# Reading a Strand Surface: A Nanobody Against a DUF2283 Domain Protein

## The site and its chemical problem

The target is a DUF2283 domain-containing protein from Archaea. The binder is a nanobody, a single antibody domain that reaches out with three loops, CDR1, CDR2 and CDR3.

Target sequence: MNIKIRTTTKHLQARQEFKTSVKEIMIHEDLLNPKNETIAIGFAQGESSGIIEFTVAEFEKLYNEVKDKMHLIKSFKKFETGGALLFK

Starting nanobody sequence: EVKLVESGGGLVQPGGSLRLSCAASGSTSRPWRMGWYRQTPGKQRDLVADIFLFGSTDYGDSVKGRFTISRDNTKNTVYLQMNSLKPEDTAVYYCYGWYPSGLRYWGQGTQVTVSS

Predicted starting complex, target first:
Amino acid sequence: MNIKIRTTTKHLQARQEFKTSVKEIMIHEDLLNPKNETIAIGFAQGESSGIIEFTVAEFEKLYNEVKDKMHLIKSFKKFETGGALLFK
Amino acid sequence: EVKLVESGGGLVQPGGSLRLSCAASGSTSRPWRMGWYRQTPGKQRDLVADIFLFGSTDYGDSVKGRFTISRDNTKNTVYLQMNSLKPEDTAVYYCYGWYPSGLRYWGQGTQVTVSS
Repeated sequence: MNIKIRTTTKHLQARQEFKTSVKEIMIHEDLLNPKNETIAIGFAQGESSGIIEFTVAEFEKLYNEVKDKMHLIKSFKKFETGGALLFK
Repeated sequence: EVKLVESGGGLVQPGGSLRLSCAASGSTSRPWRMGWYRQTPGKQRDLVADIFLFGSTDYGDSVKGRFTISRDNTKNTVYLQMNSLKPEDTAVYYCYGWYPSGLRYWGQGTQVTVSS
């Protein structure tokens, strides 16, 4: 995972870039207040670590946009045959 | 309010084993991460081991293969199994928890001493 952040002020631009690894996708459940539920990406590599947290609505939008654009990614494998035995 | 209570520290001979425990209480949320840092006098805290909510782990280089971190989400407790202990492992071991909404907490530390 490569994280790039640009911060722009009236007088300056700043850039932050670091490489890291996705460790885990995590879910904060809240049965009493489901609107407070979140989905997070835990990342860590070497000296860098952190968490990116989404609302359910933000993640649903991300999921749907990726789903609609998956055909643009040539490295995704697709099983295209007439036989059911390809599940192995 | 979140509290982290450490236990299991003590004196052990080189080559011995210890198991540290850290119980988290005071929140309805489970922590995103729990783990252990250690500190010797005059040095910065070093990562020992870290575990994410669903079991992914990260280890400091000096403890890989000797230490094992695990967690029990039903008890909000993290465990550090320390095997093949060396004098260099002597330190104060601090439990750490990172909670949803950016909240971070530390335990008060437990002394581990590896000596003949």

Everything here, structures and outcomes alike, is computed; no assay has tested any of it. Numbering runs sequentially along each chain.

What does this site ask of a binder? It is mostly strand, and its chemistry is mixed. Target residues M26, A40 and I51 offer greasy surface, while K23, E24 and E53 bring charge close by, and H28 and S49 add polarity. A binder must cover the first group without stranding the second. In the starting model, W32 of CDR1 lies over M26, H28, A40, I51 and E53, CDR2 runs along K23, E24 and M26, and W98 of CDR3 covers G50 and I51.

## The CDR2 turn beside K23 and E24

Q: In the parent sequence, binder S56 hydrogen-bonds to E24 and to the backbone of K23. R30 has no steady target contact, and S101 only grazes E53. What happens with R30->S/S56->T/S101->T?

A: The mutant is inferior by the score, so the parent sequence stays. The model gives no reliable placement for the three new side chains. Threonine keeps serine's hydroxyl but adds bulk, which may crowd position 56; the trial cannot separate that from the other two substitutions.

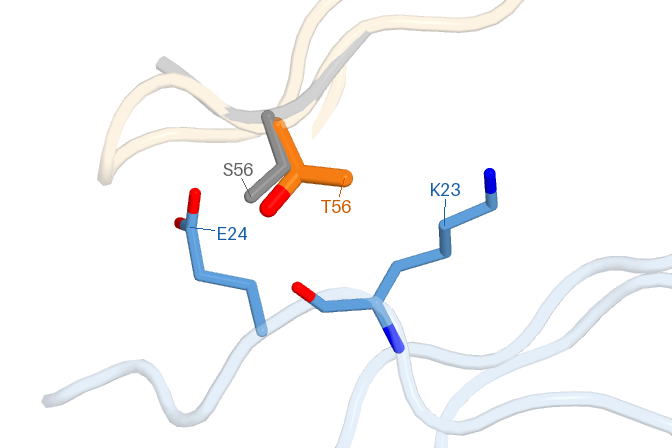
Binder S56->T is laid onto the earlier design's pose, with the old side chain gray, the new one orange and target residues K23 and E24 blue. Here and below, any dashes link polar atoms that lie close in one sampled model; some don't hold up in repeat predictions, and the text doesn't count them.

Q: Now F54->Y/S56->G/P100->G. F54 packs on E24 and M26 and P100 on H28. Does the parent sequence gain from a new hydroxyl at 54 and two glycines?

A: No, this mutant is inferior by the score and is set aside. Its contacts cannot be read with confidence. Glycine has no side chain, so the contacts made by those of S56 and P100 have no replacement, a plausible cost. The tyrosine's own effect stays hidden.

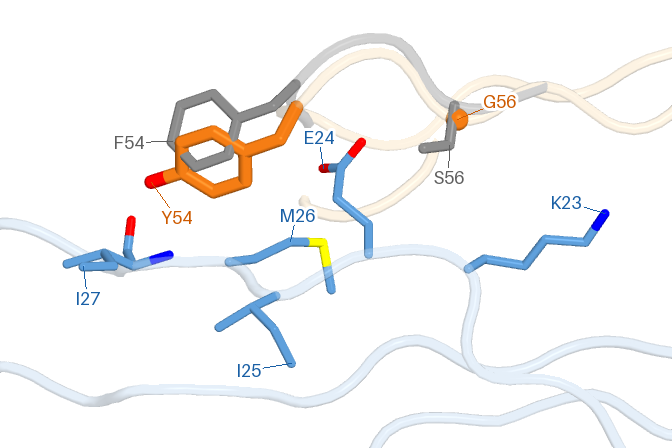
Binder F54->Y and S56->G are laid onto the earlier design's pose, near target residues K23, E24, I25, M26 and I27.

Q: What if S56->G is made alone?

A: It is still inferior by the score, and the parent sequence is unchanged. This time one substitution carries the whole result. Again the new pose is uncertain, but the likely reason is simple: glycine cannot supply the serine hydroxyl that bonds to E24 and the K23 backbone in the parent model.

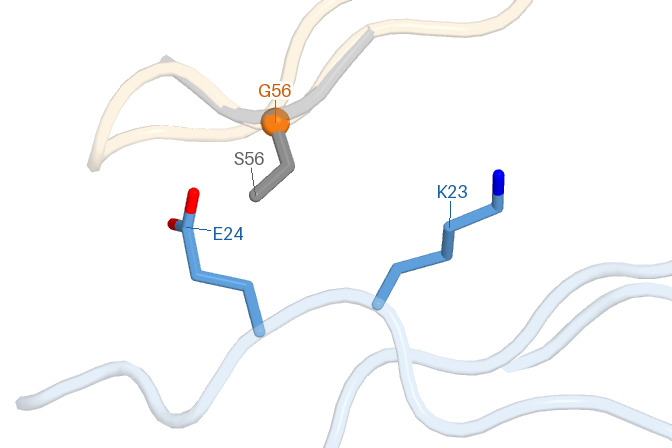
Binder S56->G is laid onto the earlier design's pose, with target residues K23 and E24.

## CDR3 at E53, and the far end of CDR2

Q: S101 in CDR3 sits near target E53 but hardly meets it. What does S101->K do?

A: The mutant is superior by the score and becomes the parent sequence. The backbone of K101 now hydrogen-bonds to E53, and binder D58 newly packs on A44. Lysine's positive charge may also suit a neighbourhood containing E53, though the model shows no side-chain bond between them.

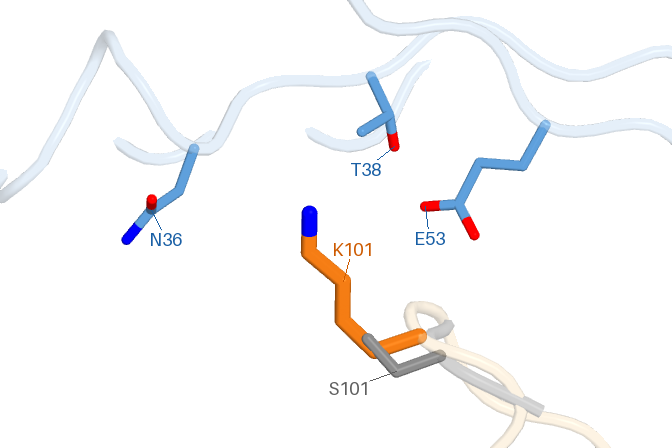
Binder S101->K is shown with target residues N36, T38 and E53.

Q: With K101 in place, consider S56->G/D58->S. Can the 56 position be emptied now, while D58, which packs on A44, is shortened?

A: The answer is a mutant inferior by the score; K101 alone is carried forward. Neither new residue is placed confidently. The loss of the S56 hydroxyl is again a reasonable suspect, but D58->S needs its own test.

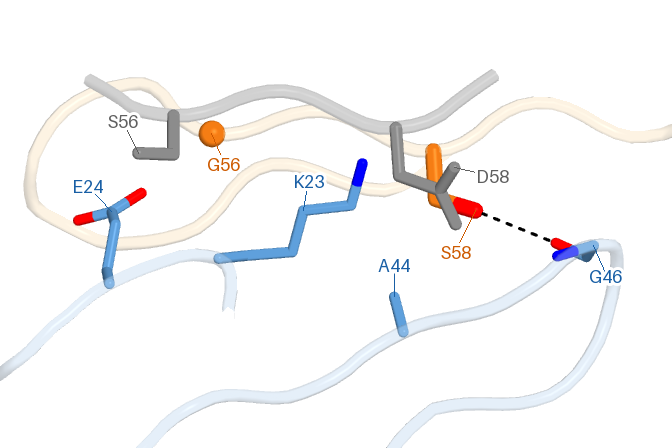
Binder S56->G and D58->S are shown with target residues K23, E24, A44 and G46.

Q: Here is that test: D58->S alone. Does the aspartate matter?

A: Hardly, since the mutant is level with the parent sequence by the score, and the parent is kept. S58 makes only light contact with K23, A44 and G46. Elsewhere, D50 gains a hydrogen bond to S49 and F52 packs on A44, which may offset the loss. This points to S56->G as the main burden in the previous mutant.

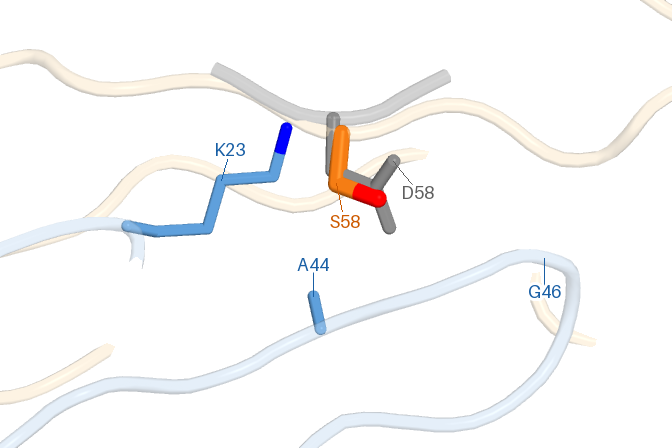
Binder D58->S is shown with target residues K23, A44 and G46.

## The aromatic centre and its rim

Q: W32 covers the middle of the site. Would a smaller aromatic ring, W32->F, leave it exposed?

A: It does not; the mutant is superior by the score and is the new parent sequence. F32 touches the same five target residues: M26, H28, A40, I51 and E53. K101 gains a side-chain bond to the N36 backbone, while R33 loses its packing on I51. Perhaps the smaller ring covers the patch with less crowding.

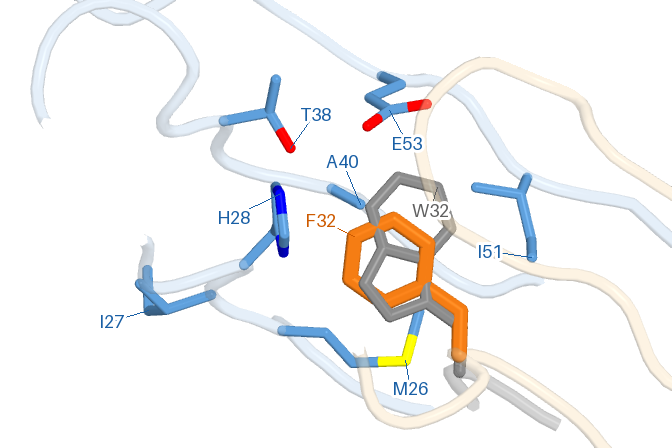
Binder W32->F is shown with target residues M26, I27, H28, T38, A40, I51 and E53.

Q: F54->Y returns, this time with S56 intact, as F54->Y/D58->N. What do a hydroxyl and a neutral amide bring?

A: They bring a mutant superior by the score, which replaces the parent sequence. Y54 keeps its backbone bond to E24 and its packing on E24 and M26, adds I25, and bonds through its side chain to the I27 backbone. N58 still packs on A44 and now bonds to the G46 backbone. Added polar groups meeting exposed backbone is a fair explanation, but the two substitutions share the credit.

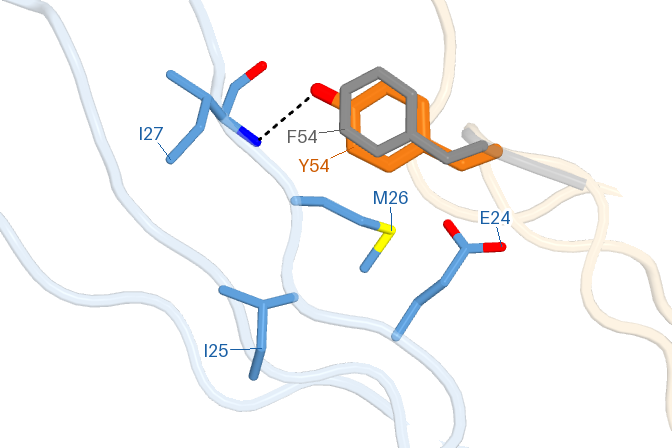
Binder F54->Y is shown with target residues E24, I25, M26 and I27.

Q: W98 packs on I51. Is its large ring needed, or will W98->I serve?

A: Isoleucine serves equally: the mutant ties with the parent sequence by the score, and W98 stays. I98 still packs on I51. A greasy side chain facing another greasy one may be all this spot requires.

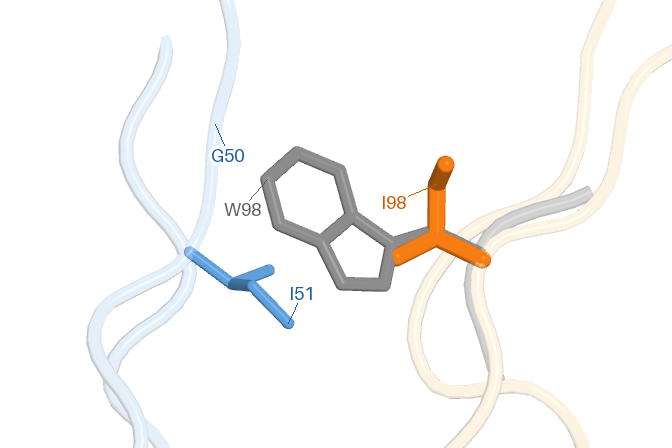
Binder W98->I is shown with target residues G50 and I51.

## CDR2 revisited, and the ring of CDR1

Q: F52 spans K23, E24, M26, G42 and A44; G55 bonds to E24 through its backbone; Y59 grazes G46. What follows from F52->L/G55->Y/Y59->R?

A: A far inferior mutant by the score, and the parent sequence holds. No new contact is modelled confidently. Leucine lacks the flat aromatic ring that gives F52 its reach, and this may contribute, but three substitutions are entangled.

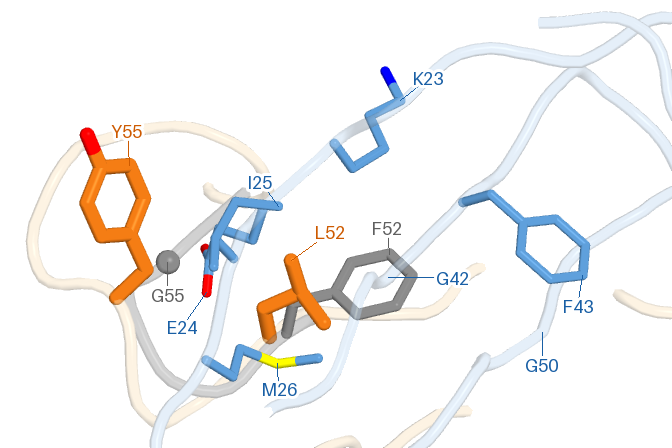
Binder F52->L and G55->Y are laid onto the earlier design's pose, with target residues K23, E24, I25, M26, G42, F43 and G50.

Q: Glycine fails at 56. Does another polar side chain do better in S56->N/Y59->L?

A: It matches the parent sequence by the score, with no gain to carry forward. N56 keeps the bonds to E24 and the K23 backbone, losing only its packing on E24. L59 grazes G46 just as Y59 does. Polarity at 56 seems to be what counts, not serine alone.

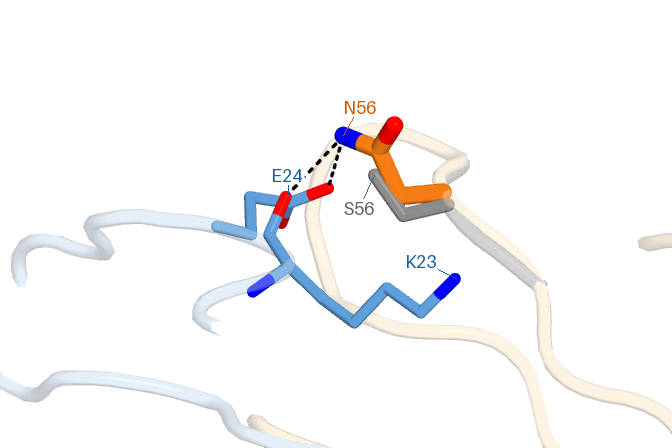
Binder S56->N is shown with target residues K23 and E24.

Q: Can the central ring carry a hydroxyl? Try F32->Y/L53->P/G102->S.

A: By the score this mutant is far inferior, so F32, L53 and G102 remain. Yet Y32 keeps all of F32's contacts and adds bonds to T38 and the H28 backbone, and S102 bonds to E53. Against that, P53 loses the backbone bond to E24, and Y54 loses its bond to I27. The contacts alone do not explain so large a drop.

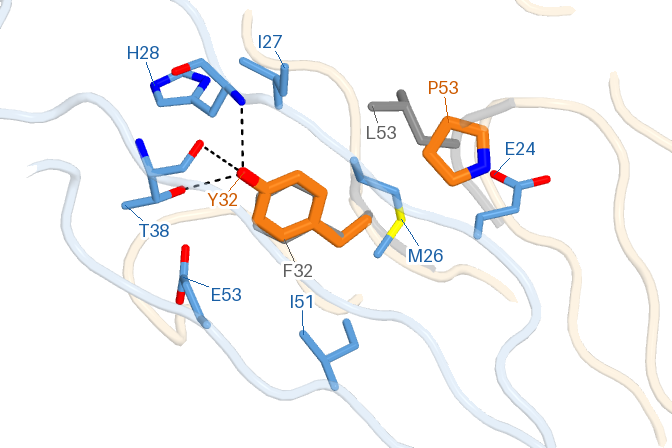
Binder F32->Y and L53->P are shown with target residues E24, M26, I27, H28, T38, I51 and E53.

Q: Does position 32 need a ring at all? F32->I asks this alone.

A: The mutant is far inferior by the score and is not kept. I32 packs only on I51, giving up M26, H28, A40 and E53. K101 gains a bond to N36, evidently too little to compensate. The branched side chain probably cannot spread over the patch as the ring does.

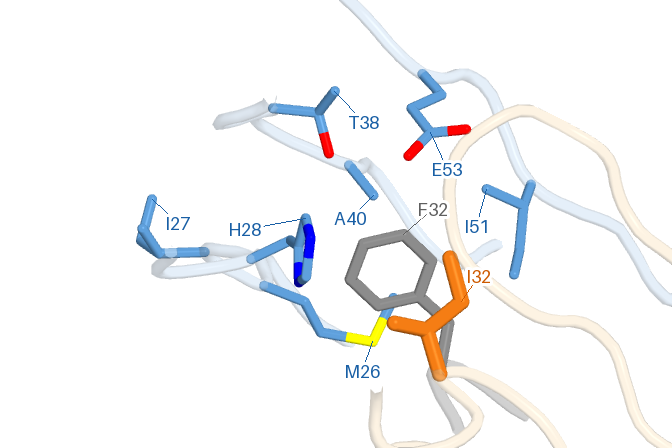
Binder F32->I is shown with target residues M26, I27, H28, T38, A40, I51 and E53.

## All three loops at once

Q: Methionine is longer and more flexible than isoleucine. How does F32->M/Y54->G compare with the parent sequence?

A: It is inferior by the score, and both aromatics stay. M32 recovers M26, H28, A40 and E53 but misses I51. G54 keeps only its backbone bond to E24, and L53 loses its own. Removing the Y54 side chain probably hurts, though the share due to M32 is unknown.

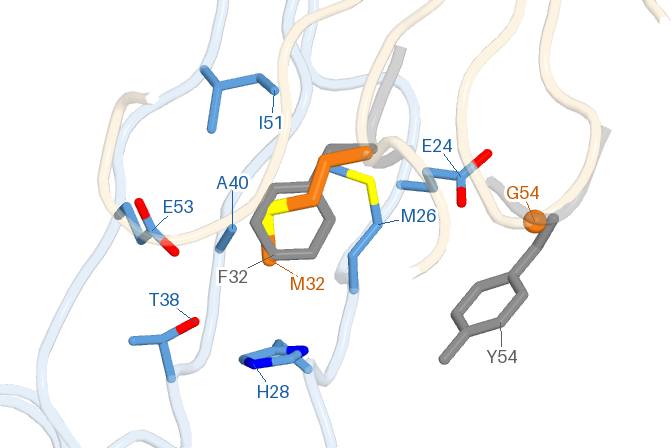
Binder F32->M and Y54->G are shown with target residues E24, M26, H28, T38, A40, I51 and E53.

Q: R33 bonds to S49 and F52 packs broadly. What if both change, in R33->H/F52->R/G55->N?

A: The mutant is far inferior by the score; the parent sequence survives. R52 gains bonds to S49 and to the F43 and G50 backbones, but gives up K23 and A44. H33 loses the S49 bond, and S56 loses its hold on K23. Placing a positive charge near K23 may be one cost among several.

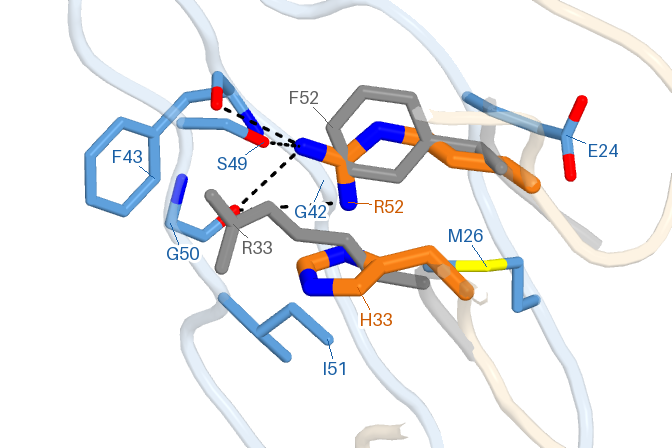
Binder R33->H and F52->R are shown with target residues E24, M26, G42, F43, S49, G50 and I51.

Q: Finally, R33->S/L53->K/K101->Y shifts the charge from 33 and 101 to 53. Is it worth losing R33's bond to S49?

A: It is: the mutant is superior by the score and becomes the parent sequence. S33 barely meets I51. K53 keeps L53's contacts and adds a side-chain bond to the I27 backbone. Y101 retains the N36 and E53 backbone bonds and the packing on N36 and T38, while adding packing and a bond to H28. Tyrosine's mix of ring and hydroxyl may suit this patch, but the gain belongs to the trio.

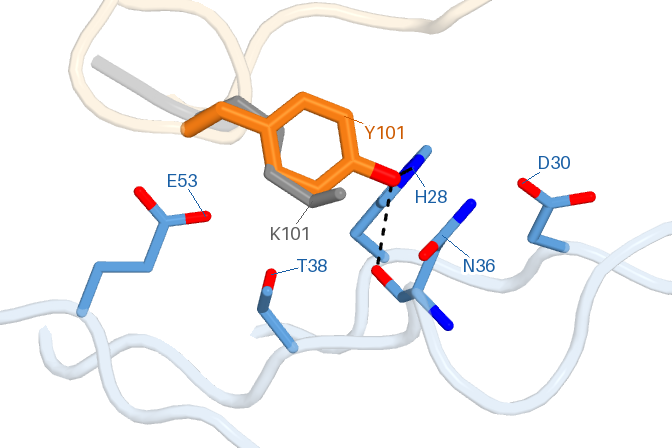
Binder K101->Y is shown with target residues H28, D30, N36, T38 and E53.

This last mutant is the best design overall, ranked far above the start by prediction.

Final nanobody sequence: EVKLVESGGGLVQPGGSLRLSCAASGSTSRPFSMGWYRQTPGKQRDLVADIFKYGSTNYGDSVKGRFTISRDNTKNTVYLQMNSLKPEDTAVYYCYGWYPYGLRYWGQGTQVTVSS

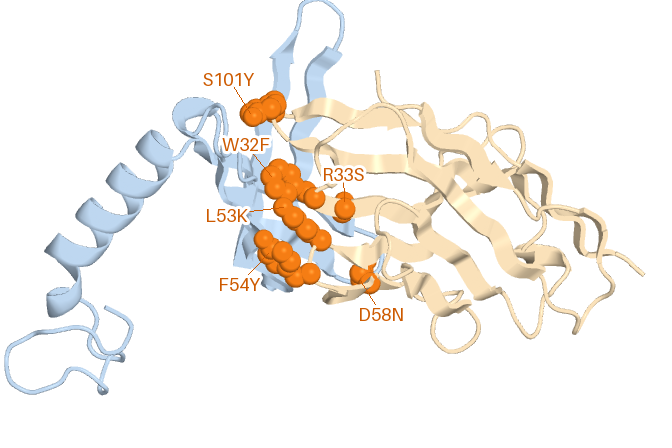
The whole final complex is shown with the target pale blue, the binder pale orange, and the side chains that differ from the start as orange spheres.

## What this target wants from a binder

The predictions favor a phenylalanine at binder position 32, over M26, H28, A40, I51 and E53. Tryptophan scores lower and isoleucine much lower; tyrosine and methionine also fall short, but only in company with other substitutions.

Along K23 and E24, they favor a small polar side chain at 56. Serine and asparagine both work, while glycine alone is costly. At 52, a broad aromatic is the safer choice, since leucine and arginine appear only in failing combinations. Tyrosine at 54 and lysine at 53 both reach the I27 backbone in the best model, though neither is proven alone.

In CDR3, position 101 rewards a residue that engages the N36 to E53 side: lysine beats serine by itself, and tyrosine joins a later gain. Position 98 accepts tryptophan or isoleucine against I51. Position 58 is forgiving, and arginine at 33 is dispensable in the final combination.

Above all, the predictions advise against stripping the polar group at 56 or the ring at 32. They also show that extra hydrogen bonds do not guarantee a better score.